Side-chain changes in a minibinder against a Gimesia DUF3841 protein

The starting design is a 70-residue helical minibinder, and its target is a DUF3841 domain-containing protein from Gimesia, possibly one domain of it. All structures and binding outcomes here come from computation, not experiment.

Target: MQLWTIQTEGWLEDLQAKQVKYASYARVWHYFKPHYRWMARQMAERIGTDPTRCPTFAWFKYFGTKPRPDLRESGHFPRGTPGVRVELQVDPQQVLLSQFEMWHAVLNQTWLAENETQAKEFEALSEAGKLTRPIMEASWNRIFDLKAGDGRSWGKRSERAIQACLERVSIDQVRNVDHFIAR

Starting binder: MKSKEFLKKLKKVAKKISKFHREFGGNPGFFKILKKELEKIIEKEEKGKKFTLFEKSIIKTAIKLEEENF

On binder helix 2, Phe30 sits against target Phe32, Phe100, His104 and Leu107, and Ile33 against target Phe63 and Phe100. Helix 3 runs from Leu53 and Phe54, at target Trp154, past target Asn108 to Glu68, which hydrogen-bonds to target Trp29 and His30. Mutations are always in the binder, and each mutant is compared with the parent sequence, the best design so far.

Phe24Tyr/Gly26Ala/Phe30Trp/Thr61Phe is disfavored by the calculation. Trp30 keeps target Phe100 but leaves Phe32, His104 and Leu107. Phe61 picks up two of these, yet cannot make the threonine's side-chain hydrogen bonds to target His104 and Asn108. Those losses may outweigh the new packing of Tyr24 on target Trp29 and Ala26 on target Phe57.

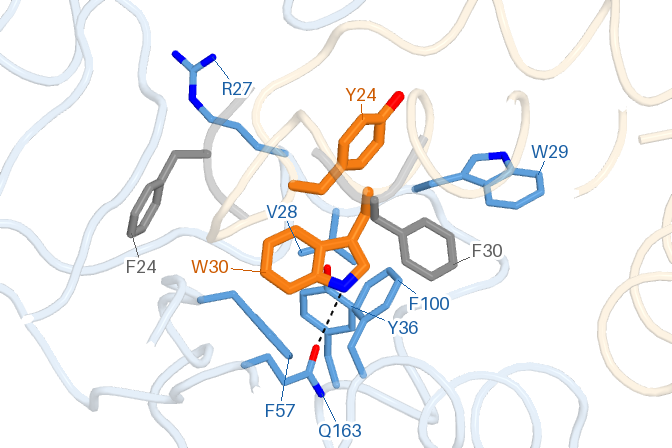
Phe30Trp and Phe24Tyr near target Trp29, Phe57 and Phe100, with old side chains gray, new ones orange and target residues blue. These views use one predicted model apiece and draw its polar contacts as dashes; some don't hold up in repeat predictions, and the text doesn't count them.

Ser18Gly/Arg22Leu/Ser57Leu scores above the starting design and becomes the parent sequence. Where Ser57 packed only on target Ala105, leucine also reaches His104 and Trp154, plausibly burying more nonpolar surface. Leu22 settles on target Pro78, which Gly18 only grazes. The credit cannot be divided among the three.

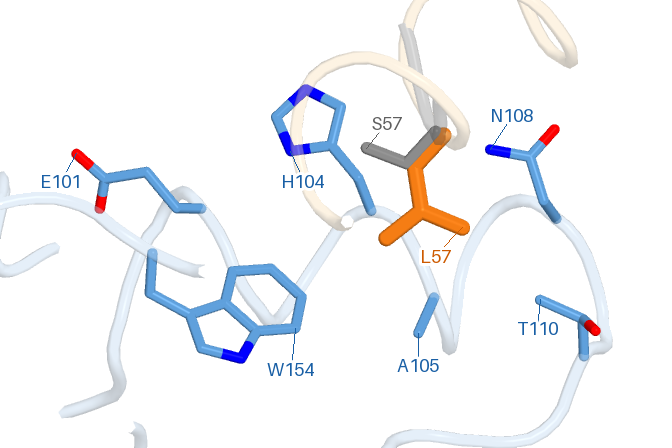
Ser57Leu beside target His104, Ala105, Asn108 and Trp154.

With Leu22Ala/Phe24Arg/Pro28Ser, predicted binding is weaker. Ala22 hardly reaches target Pro78, and Arg24 gives up the phenylalanine's contact with target Trp29. Ser28 trades target Ile6 for Phe77 and a hydrogen bond to the His76 backbone, apparently too little to offset the lost nonpolar packing.

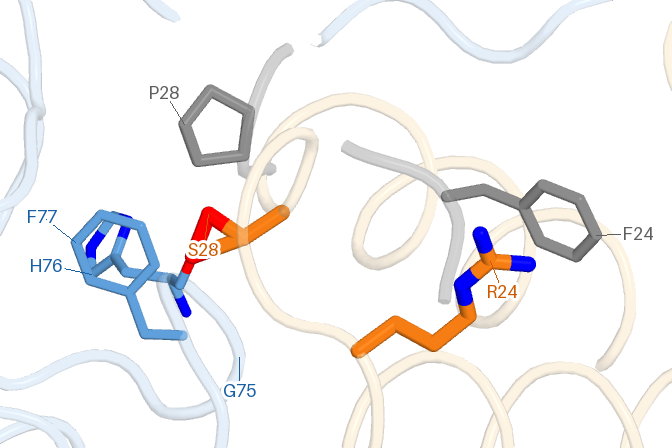
Pro28Ser and Phe24Arg with target Gly75, His76 and Phe77, the old binder laid onto the new pose.

Phe24Tyr/Lys32Gln/Leu53Ile scores below the parent sequence. Tyr24 stays on target Trp29, while Gln32 exchanges a salt bridge to target Glu73 for several hydrogen bonds. Ile53, branched closer to the backbone than leucine, loses target Ala113 and Ala119, a possible source of the decline.

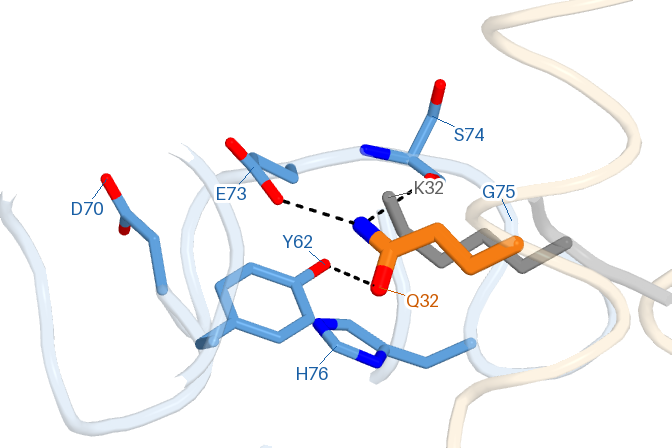
Lys32Gln among target Tyr62, Glu73, Ser74 and His76.

Leu22Met/Thr52Glu/Ile58Val is computed to be unfavorable. Glu52 gains a salt bridge to target Arg152, but Met22 comes away from target Pro78 and the shorter Val58 from target His104. An added charge pair does not seem to repay the lost packing.

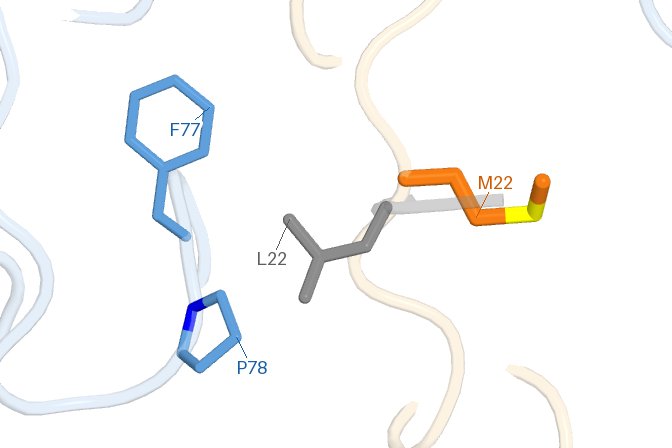
Leu22Met near target Phe77 and Pro78.

Predicted binding falls sharply for Gly29Arg/Phe54Val/Leu65Trp. The complex cannot be modelled reliably, so there are no new contacts to explain the result. In the parent sequence, Gly29 lies near target Trp59, Phe54 against target Glu101, His104 and Trp154, and Leu65 on target Trp29. Any of these large size changes could spoil the fit.

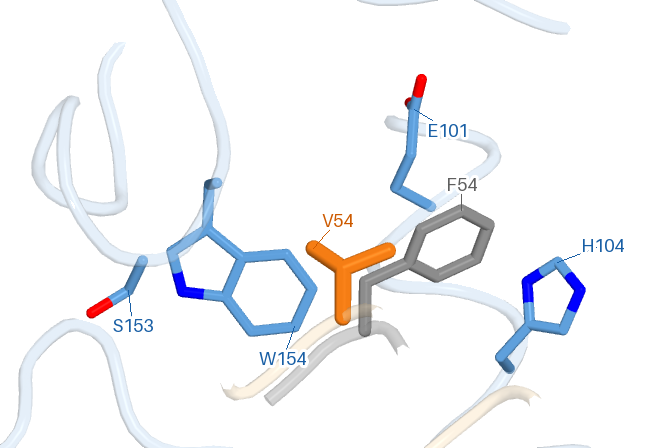
Phe54Val with target Glu101, His104, Ser153 and Trp154.

Pro28Ile/Ile33Ser/Ile58Lys is strongly disfavored by the calculation. Ile28 moves from target Ile6 to His76 and Phe77, and Lys58 adds a salt bridge to target Glu101. Ser33 still touches target Phe63 and Phe100, but a small polar side chain is probably a poor substitute for isoleucine against these rings.

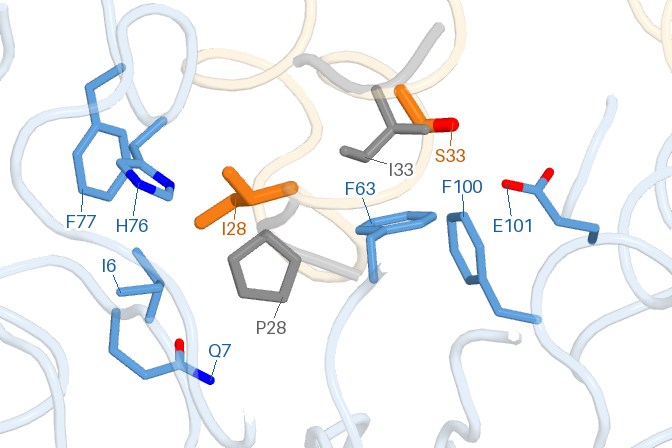
Pro28Ile and Ile33Ser with target Phe63, His76, Phe77 and Phe100.

Phe24Tyr/Ile33Met/Leu34Glu/Glu37Phe is predicted to strengthen binding, and all four mutations are carried forward. The longer, flexible Met33 keeps target Phe63 and Phe100 and adds Trp59 and Tyr62. Two positions that lacked steady contacts join in: Phe37 packs on target Phe63, and Glu34 hydrogen-bonds to target His104. Tyr24 remains on target Trp29. Fuller coverage of the aromatic patch is a likely contributor, though no mutation is isolated.

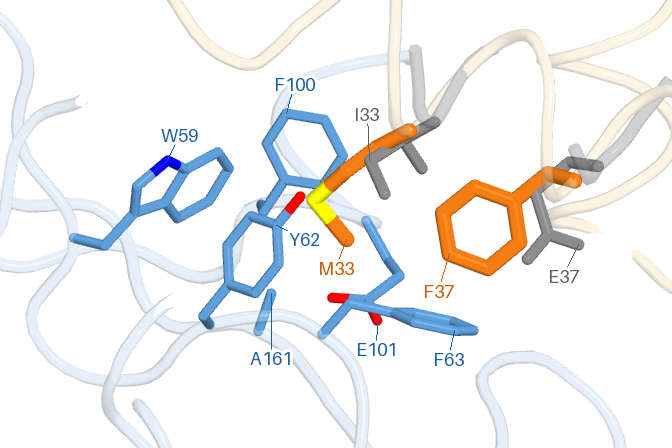
Ile33Met and Glu37Phe at target Trp59, Tyr62, Phe63 and Phe100.

Gly25Pro/Phe54Leu/Lys64Arg is predicted to weaken binding. Proline has no backbone NH to donate, and the backbone hydrogen bonds from positions 25 and 26 to target Arg27 disappear. Leu54 keeps target Glu101 and Trp154 but loses His104. Arg64 leaves target Trp29 and bonds to the Leu107 backbone. Each change gives something up.

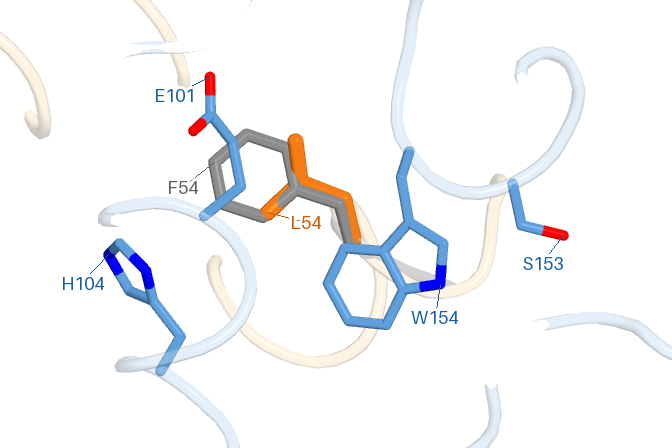
Phe54Leu among target Glu101, His104, Ser153 and Trp154.

Glu34Lys/Lys60Glu/Leu65Phe scores far below the parent sequence. The pose shifts, Lys34 loses the glutamate's hydrogen bond to target His104, and Glu60 only brushes target Asn108, where lysine packed. Phe65 stays on target Trp29, so the two charge reversals are the likelier causes.

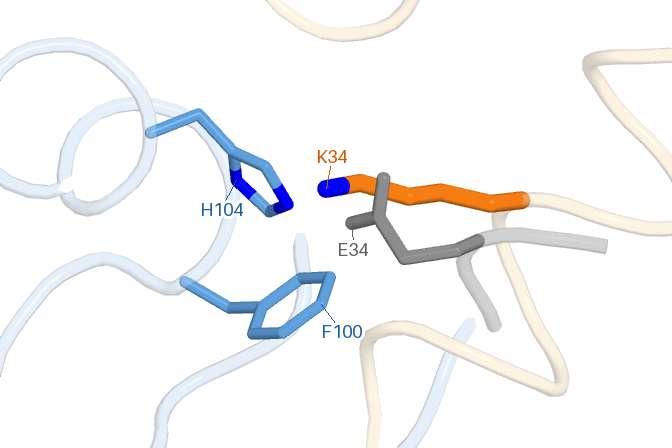
Glu34Lys near target Phe100 and His104.

Lys32Gln/Lys49Glu/Asn69Leu is favored by the calculation and becomes the parent sequence. Gln32 gives up the salt bridge to target Glu73 but extends its packing from target Gly75 and His76 to Phe77 and Pro78, while binder Met33 gains a backbone hydrogen bond to target Gly75. Positions 49 and 69 make no steady contact before or after. Lys32Gln also appeared in a disfavored mutant, so its effect may depend on the accompanying mutations.

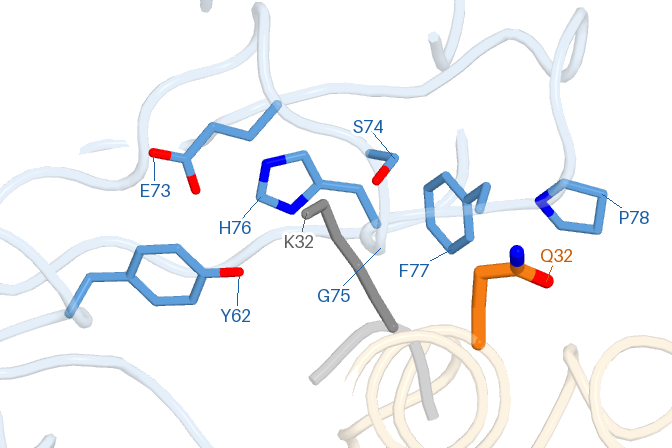
Lys32Gln along the target loop from Glu73 to Pro78.

For Phe30Asn/Gln32Asn/Leu53Thr/Leu57Ile, predicted binding is weaker. In a shifted pose, Asn30 moves to target Trp59, and Asn32 leaves the Gly75 loop for target Phe32 and Leu107, where binder Phe30 sat. A polar amide probably suits that hydrophobic site less well than a ring. Thr53 loses target Ala113 and Ala119, whereas Ile57 keeps the leucine's packing partners.

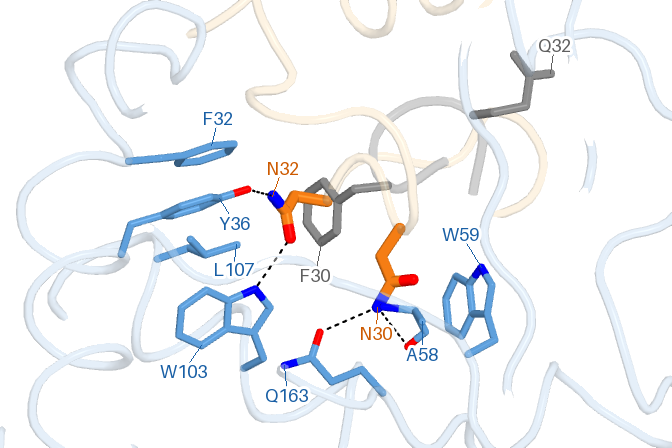
Phe30Asn and Gln32Asn with target Phe32, Tyr36, Trp59 and Leu107, the old binder laid onto the new pose.

Lys36Gln/Leu53Met/Lys60Arg/Glu68Lys is computed to be highly unfavorable. Neutral Gln36 hydrogen-bonds to target Glu73 but cannot keep the lysine's salt bridge. Lys68 packs on target Trp29 and Tyr31, losing the glutamate's hydrogen bonds to Trp29 and His30. Met53 lets go of target Ala119, and Arg60 retains target Asn108 and Thr110. The lost polar pairings may explain much of the drop.

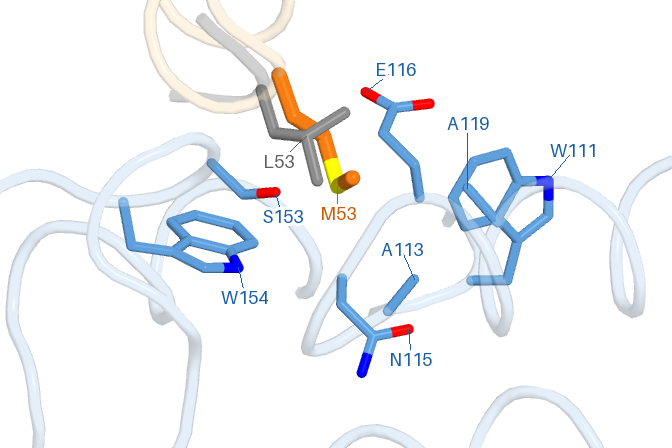
Leu53Met beside target Ala113, Ala119, Ser153 and Trp154.

The calculation disfavors Gly25Pro/Pro28Ser/Phe54Leu. Pro25 packs on target Arg27 in place of the glycine's many glancing contacts. Ser28 swaps packing on target Gln7 and Phe77 for hydrogen bonds to Thr5 and the Ile6 backbone. Leu54 again misses target His104, suggesting that the aromatic ring spans this site better.

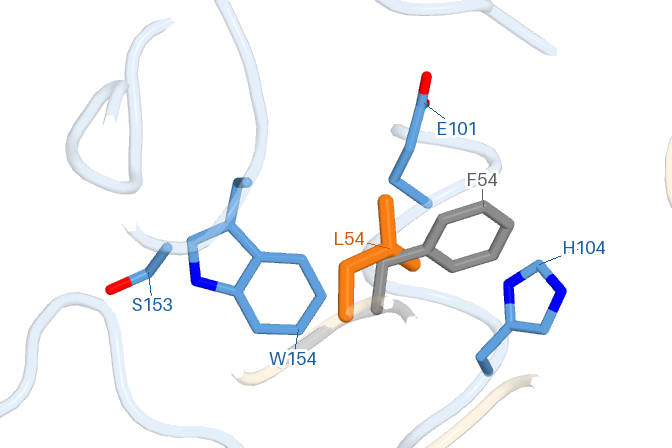
Phe54Leu with target Glu101, His104, Ser153 and Trp154.

Leu53Pro/Leu57Val/Lys64Glu is predicted to weaken binding greatly. Pro53 retains only target Ser153, and Val57 loses target Trp154 and the backbone hydrogen bond to Asn108. Glu64 keeps target Tyr31 but not Trp29. Helix 3 thus loses contacts at both ends, and withdrawing two leucines from target Trp154 is probably costly.

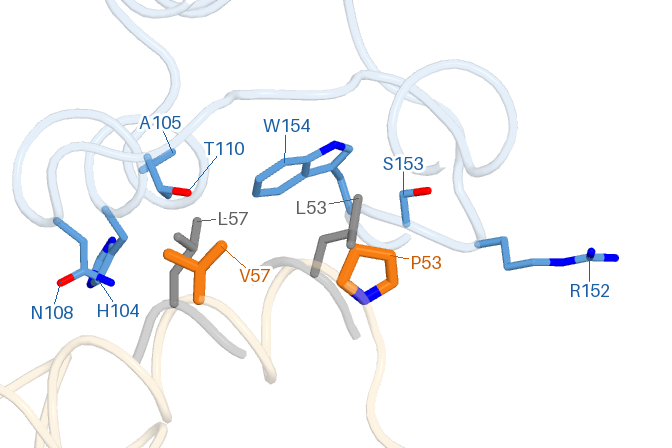
Leu57Val and Leu53Pro near target His104, Ala105, Ser153 and Trp154.

Gly29Ala/Phe37Val/Phe54Leu scores below the parent sequence. The pose shifts, with Ala29 on target Tyr36, away from the Gly75 loop that glycine skimmed. Val37 falls short of target Phe63, and Leu54 lacks the contact with target His104. Removing two aromatic rings is a plausible cause, although Phe54Leu is never tested alone.

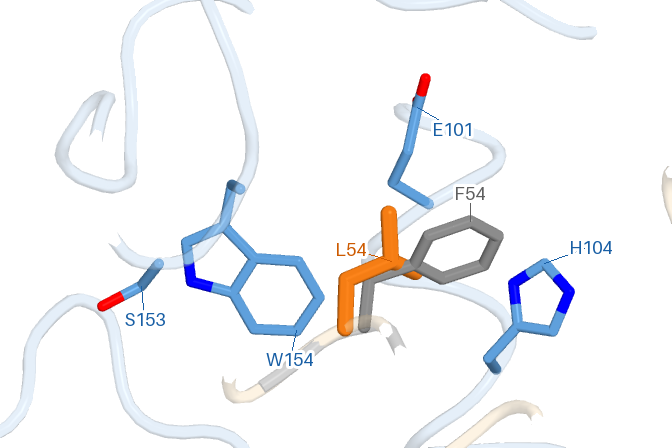
Phe54Leu next to target Glu101, His104 and Trp154.

The best design overall is the Lys32Gln/Lys49Glu/Asn69Leu mutant, which also inherits Ser18Gly/Arg22Leu/Ser57Leu and Phe24Tyr/Ile33Met/Leu34Glu/Glu37Phe. Its interface is modelled with confidence, and its predicted binding is far stronger than that of the starting design.

Final binder: MKSKEFLKKLKKVAKKIGKFHLEYGGNPGFFQMEKKFLEKIIEKEEKGEKFTLFEKLIIKTAIKLEEELF

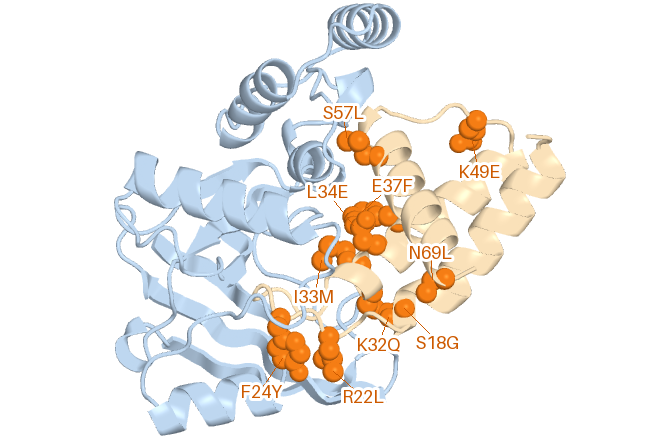
The whole final complex, target pale blue and binder pale orange, with side chains that differ from the start as orange spheres.

Because mutations always come in groups, the preferences at single positions are inferences. The predictions favor two hydrophobic clusters on the binder. Phe30, Met33 and Phe37 cover the target's aromatic patch of Phe32, Trp59, Phe63 and Phe100, while Leu53, Phe54 and Leu57 surround target Trp154, with the latter two also meeting His104. Around these, the favored design pairs Glu34 with target His104, Lys36 with target Glu73, Thr61 with target Asn108, and Glu68 with target Trp29 and His30. Gln32 lies along the target's Gly75 loop, and the long lysines at 60 and 64 pack on target Asn108 and Trp29, respectively.

The predictions argue against smaller or polar side chains in either cluster, tryptophan at 30, charge reversals at 34, 60, 64 and 68, and replacing the loop residues Gly25, Pro28 or Gly29. New salt bridges do not rescue the mutants that give up packing elsewhere.